Variants of a minibinder against a cyanobacterial Nif11 domain-containing protein

The starting design was an 83-residue minibinder that sat against a Nif11 domain-containing protein from Cyanophyceae mainly through its third helix, with support from its fourth. All structures and binding effects described here were predicted by computation, and none was measured experimentally.

Target sequence: MTNKNAAQLFKAVQQDQVLKERLKAATDSEAFIRIATLAGYDFTIEELQTELSKMSSEELAAIVNPGVAPRLHIIPR

Starting binder sequence: SILAAFRAAKRAGGPRMRRHLRELKRRLKAKRTKGDRLVEFIKFLHFFADEAADEVNEEVKESLARILNAIDNGDYEDLLLSN

Along helix 3, binder Leu38, Val39, Ile42, Leu45 and His46 covered a largely nonpolar surface that included target Phe10, Val13, Phe32, Leu48, Leu52, Leu60 and Ile63. Binder Lys31, Asp36 and Lys43 made hydrogen bonds to the target segment from Lys24 to Ser29, and binder Asp50 formed a salt bridge with target Lys20. This design served as the first lead, and each mutant was built on, and compared with, the current lead.

The binder change Val56Tyr was predicted to be deleterious. The valine, in a loop, had rested against target Val64, whereas the tyrosine mutant could not be placed reliably. The ring may have been too bulky for this site, although no dependable contacts were available to confirm that.

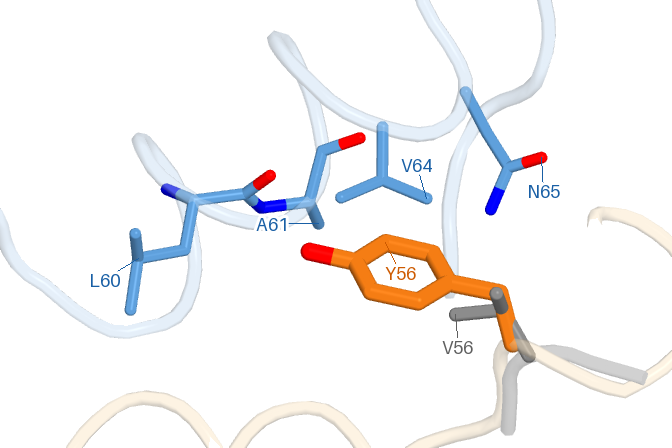
Val56Tyr laid onto the earlier design's pose, with the old side chain in gray, the new one in orange and target Leu60, Ala61, Val64 and Asn65 in blue. Each close-up shows one of several predicted models, with close polar atoms joined by dashes; the text goes by what most predictions agree on, which may be fewer bonds.

Phe47Pro with Glu59Asp came out about level with the current lead and was not retained. In helix 3, the phenylalanine had lain against target Lys20, Leu23 and Lys24; the proline instead met target Val13 and Ile63 and made a backbone hydrogen bond to Lys20. Binder His46 lost target Phe10, so gains and losses may have balanced. Neither acid at position 59, in helix 4, engaged the target steadily.

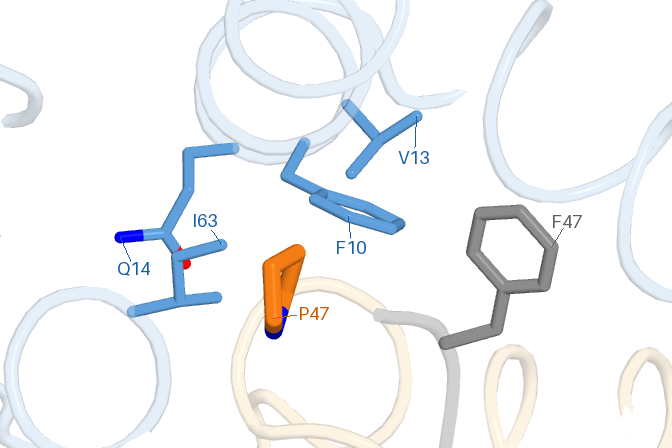
Phe47Pro, with the old binder laid onto the new pose, beside target Phe10, Val13, Gln14 and Ile63.

Phe48Val came out ahead in the prediction and became the current lead. The phenylalanine in helix 3 had made no lasting contact with the target, but the valine settled against target Val64. Binder His46 exchanged target Phe10 for Lys20 and Lys24, while binder Asp50 drew near the like charge of target Glu21. The smaller side chain probably let the helix seat better, outweighing any repulsion.

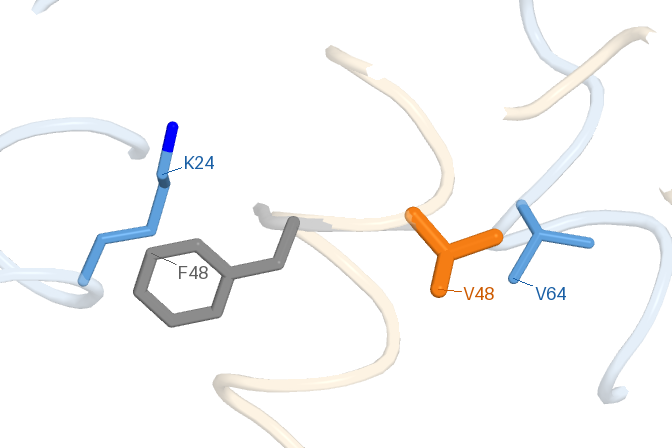
Phe48Val with target Lys24 and Val64.

The Leu64Lys mutant was far less likely to bind, by the model. The leucine, in helix 4, had only grazed target Leu60, and the mutant gave no trustworthy arrangement of the complex. So slight a contact did not explain so large an effect; a charge here may have disturbed the binder's own nonpolar packing.

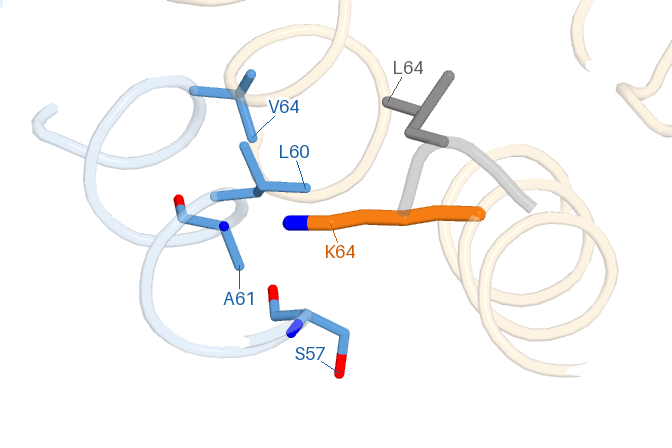
Leu64Lys laid onto the earlier design's pose, with target Ser57, Leu60, Ala61 and Val64.

His46Phe was predicted to be strongly beneficial and was carried forward. From the middle of helix 3, the histidine had reached target Val13, Lys20 and Lys24. The phenylalanine kept these and added target Phe10, Leu23, Phe32 and Ile63. A pocket lined with aromatic and aliphatic groups presumably suited a wholly nonpolar ring better than a polar imidazole, which is costly to remove from water. Elsewhere, binder Asp72 gained a hydrogen bond to target Gln49, and binder Glu58 approached the like-charged Glu58 of the target.

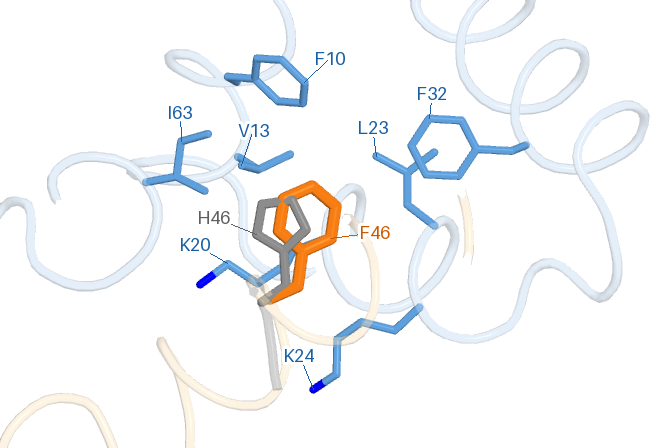
His46Phe with target Phe10, Val13, Lys20, Leu23, Lys24, Phe32 and Ile63.

Gly35Pro was neutral in the prediction, leaving the current lead in place. The glycine, early in helix 3, had brushed target Ser29 and Ile45, and the proline made firmer contact with Ile45. Proline is often tolerated in the first turn of a helix, which may explain why it carried no evident cost.

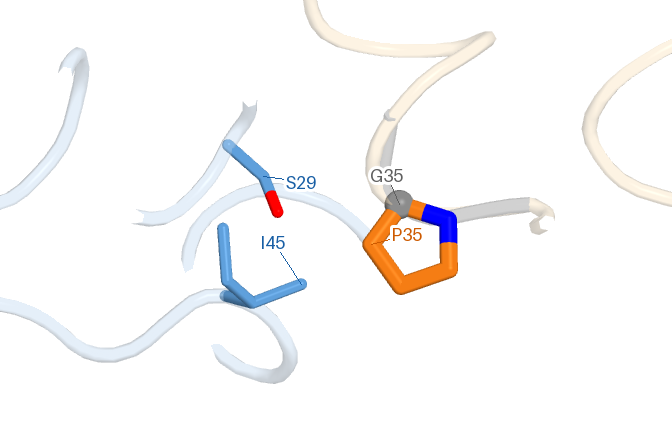
Gly35Pro with target Ser29 and Ile45.

Asp75Glu made no appreciable difference to predicted binding and was set aside. This loop position had no persistent partner on the target with either residue, and the change preserved the charge while adding only a methylene group.

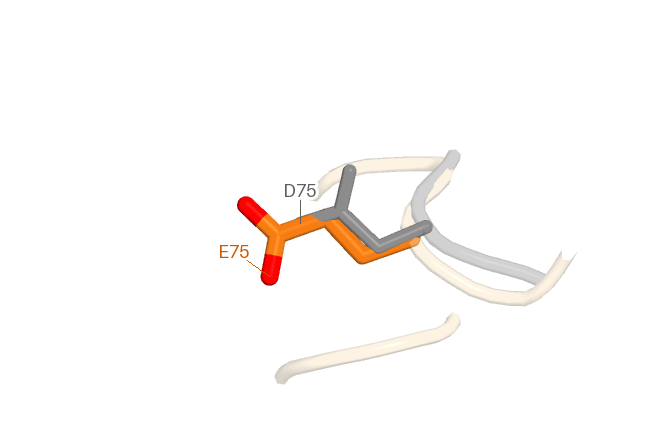
Asp75Glu, with no target residue near enough to be drawn.

Together, Phe47Trp and Asp72Ser were predicted to be neutral, and neither was kept. The tryptophan leaned on target Lys24 just as the phenylalanine had, so the larger ring found no new partner. In helix 4, the serine gave up the aspartate's hydrogen bond to target Gln49, and binder Asp50 lost its packing against target Lys20. Neither interaction appeared essential.

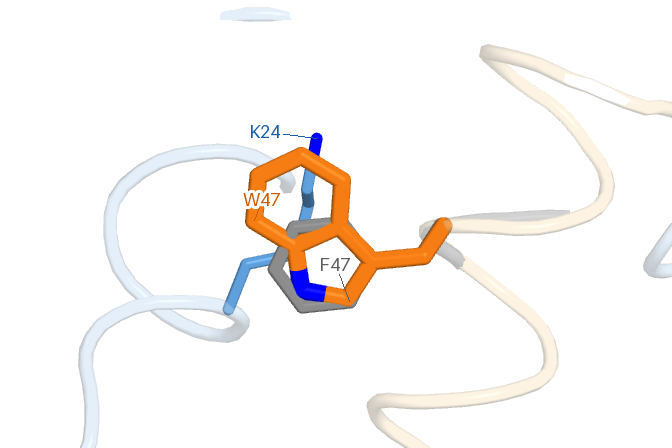
Phe47Trp with target Lys24.

Asp36His fell behind the current lead in the prediction. Near the start of helix 3, the aspartate had hydrogen-bonded to both the backbone and the side chain of target Ser29, whereas the histidine merely lay against that residue. A small carboxylate seemed better matched to these donors, and a new contact between binder Lys43 and target Phe32 did not compensate.

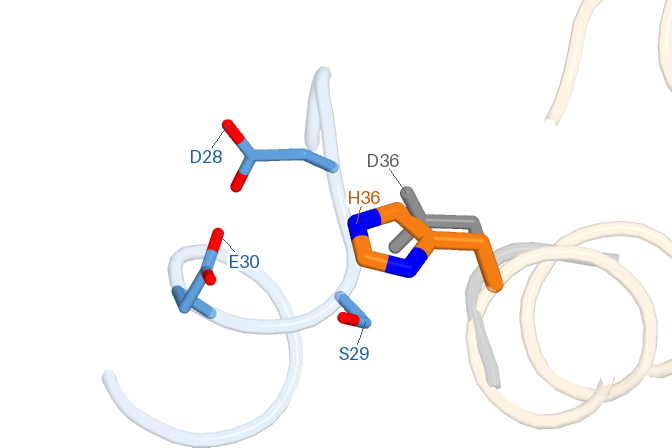
Asp36His with target Asp28, Ser29 and Glu30.

By the model, the Val56Leu mutant was about as likely to bind as the current lead, which stayed unchanged. The leucine kept the loop's contact with target Val64 and extended to Ala61, while binder Asp50 ceased to pack against target Lys20. Taken with the tyrosine result, this suggested room for a somewhat longer aliphatic side chain, but little reward for it.

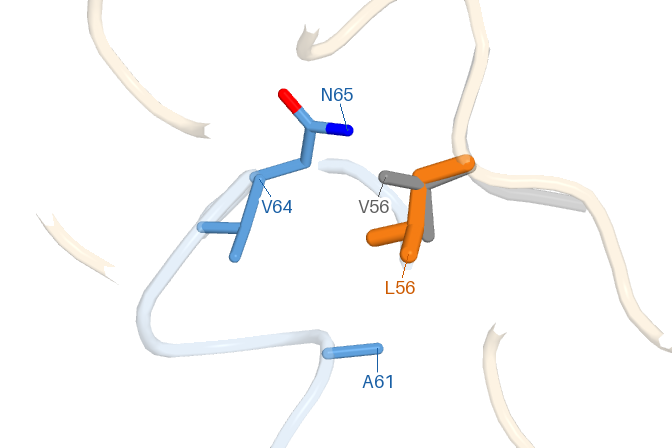
Val56Leu with target Ala61, Val64 and Asn65.

Leu38Met was predicted to be neutral and was not adopted. Both side chains reached from helix 3 to target Gln49 and Leu52, consistent with their similar size and nonpolar character. The packing of binder Asp50 against target Lys20 and the hydrogen bond from binder Asp72 to target Gln49 again disappeared without a clear penalty.

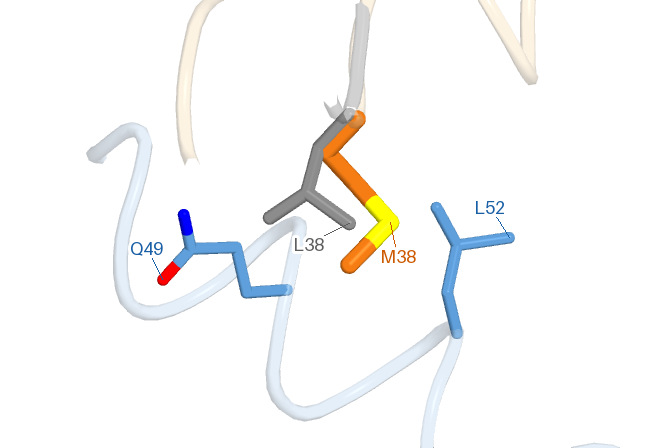
Leu38Met with target Gln49 and Leu52.

The combination of Lys61Ile and Asp72Leu was predicted to be beneficial, and both changes entered the current lead. In helix 4, the lysine had contacted target Ala61, and the isoleucine covered Ser57 as well. The leucine replaced the hydrogen bond to target Gln49 with packing against target Leu52 and Ser53. Target Leu60 gained binder Leu45 and lost binder Leu68, binder Ala65 left target Ser57, and the two Glu58 residues moved apart. Better nonpolar coverage and reduced repulsion may both have helped, but neither change was tested alone.

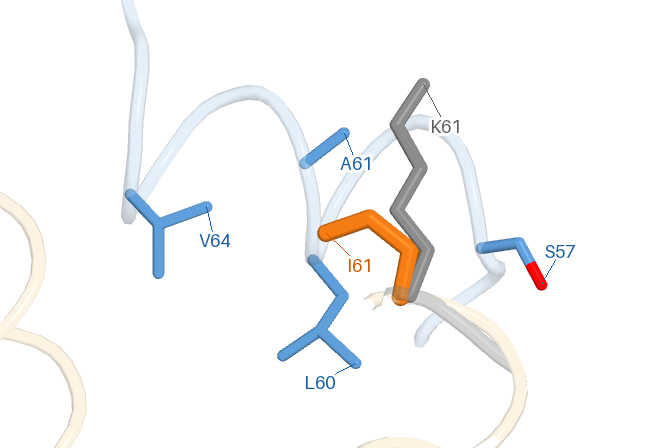
Lys61Ile with target Ser57, Leu60, Ala61 and Val64.

Ala49Ser with Leu72Ala left the prediction essentially unchanged and was not carried forward. The serine, in helix 3, preserved the alanine's contact with target Val64 and added a hydrogen bond to target Lys20. Alanine at position 72 lost target Leu52 and scarcely reached Ser53. Either the new bond offset the lost packing, or the leucine had contributed little.

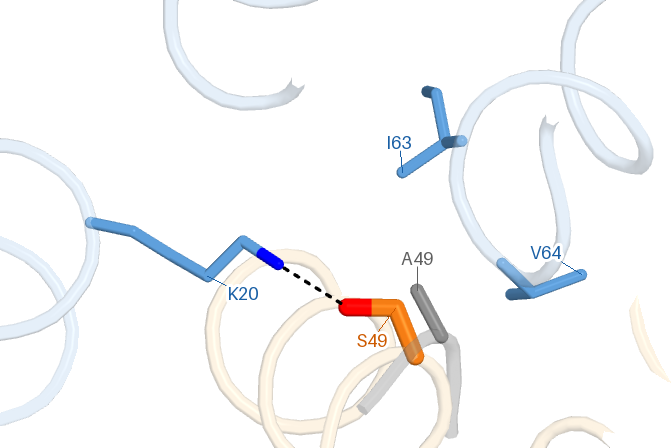
Ala49Ser with target Lys20, Ile63 and Val64.

The mutant bearing Val48Ile and Leu64Pro was less likely to bind, by the model. Isoleucine met target Val64 as valine had, while proline lost the leucine's faint contact with target Leu60. Binder Leu45, Phe46 and Leu72 parted from target Leu60, Ile63 and Leu52, respectively. New contacts with target Asp28, Glu58 and Asn65 did not make up the difference. Proline may have distorted helix 4 and shifted the interface, though an effect of the isoleucine could not be excluded.

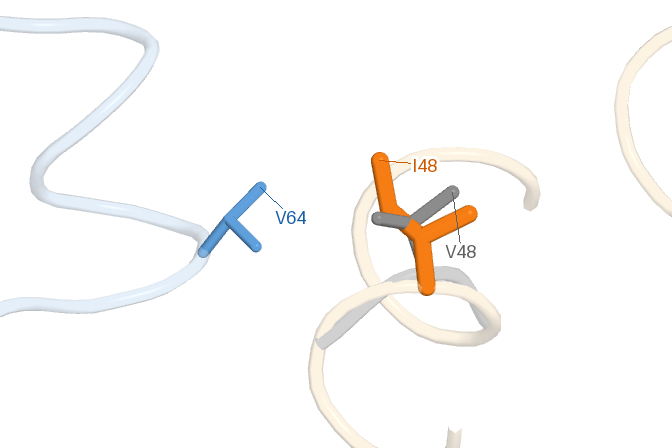
Val48Ile with target Val64.

Val48Leu with Glu51Asp came out neither ahead nor behind in the prediction, so the current lead stood. Both changes lay in helix 3. The leucine touched target Val64 more lightly than the valine had, and the shorter acid lost a marginal contact with target Lys24. Position 48 thus seemed to tolerate some variation in aliphatic shape.

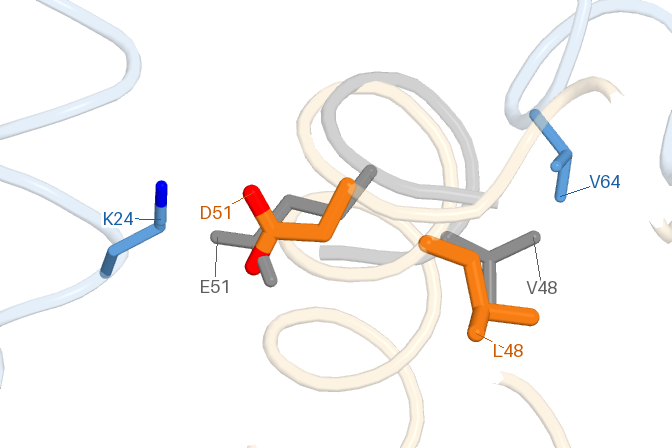
Val48Leu and Glu51Asp with target Lys24 and Val64.

Lys43Leu with Phe46Pro was predicted to be severely deleterious. The lysine had lain along target Lys24 and hydrogen-bonded to the backbone of Ala26; the leucine, lacking a side-chain donor, met target Leu23 and Phe32 instead. Proline kept only target Val13 and Lys20 from the pocket that the phenylalanine had filled. Binder Asp50 also lost a hydrogen bond to target Gln17, although binder Phe41 gained target Leu60. An emptied pocket, lost hydrogen bonds and strain in helix 3 were all plausible causes, and this mutant could not separate them.

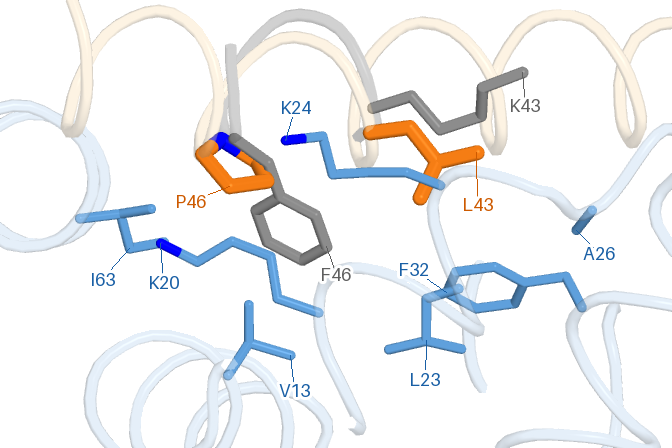
Phe46Pro and Lys43Leu with target Val13, Lys20, Leu23, Lys24, Ala26, Phe32 and Ile63.

Leu45Val had little predicted effect and was not retained. From helix 3, the leucine had spanned target Leu60, Ile63 and Val64, whereas the shorter valine reached only Ile63, and binder Phe46 lost target Phe32. The contacts did not explain why these losses were tolerated.

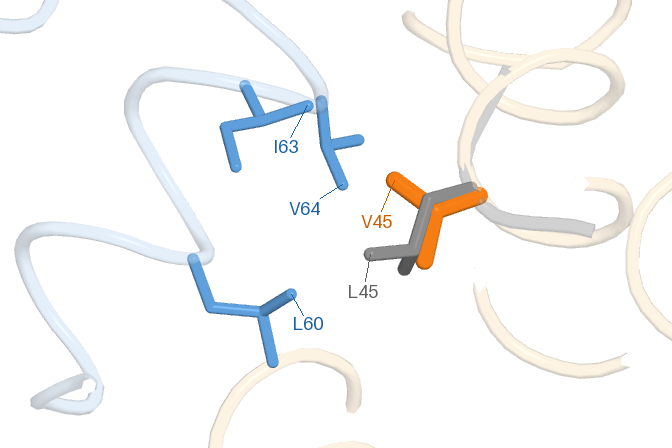
Leu45Val with target Leu60, Ile63 and Val64.

The best design overall carried His46Phe, Phe48Val, Lys61Ile and Asp72Leu. It came out far ahead of the starting design in the prediction, and its interface was modelled with confidence.

Final binder sequence: SILAAFRAAKRAGGPRMRRHLRELKRRLKAKRTKGDRLVEFIKFLFFVADEAADEVNEEVIESLARILNAILNGDYEDLLLSN

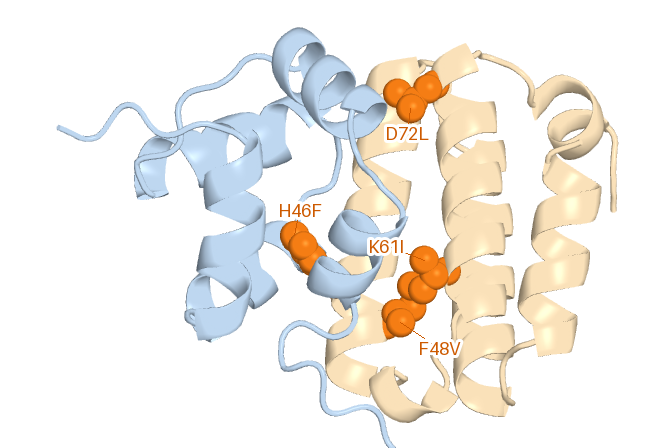
The final complex, with the target in pale blue, the binder in pale orange and the side chains that differ from the start as orange spheres.

For this target, the predictions favored a nonpolar face on helix 3 centered on phenylalanine at binder position 46, in the pocket lined by target Phe10, Val13, Leu23, Phe32 and Ile63. Binder Leu38, Val39, Ile42 and Leu45 completed that face, although positions 39 and 42 were never varied. Valine was preferred to phenylalanine at binder position 48, beside target Val64. On helix 4, isoleucine at 61 and leucine at 72 were favored as a pair over the charged originals. Around this core, the model preferred binder Asp36, hydrogen-bonded to target Ser29, over histidine. The best design also kept binder Lys31 and Lys43 bonded to the target backbone, and binder Asp50 paired with target Lys20 and Lys24.

The predictions argued against tyrosine at binder position 56 and lysine at 64, where aliphatic residues fared better. Mutants with proline at 46 or 64 also fell behind, each alongside another change, whereas those with proline at 35 or 47 held level. Extra contacts at the margins brought little by themselves; the model favored a well-filled nonpolar pocket with the hydrogen bonds to target Ala26, Thr27 and Ser29 intact.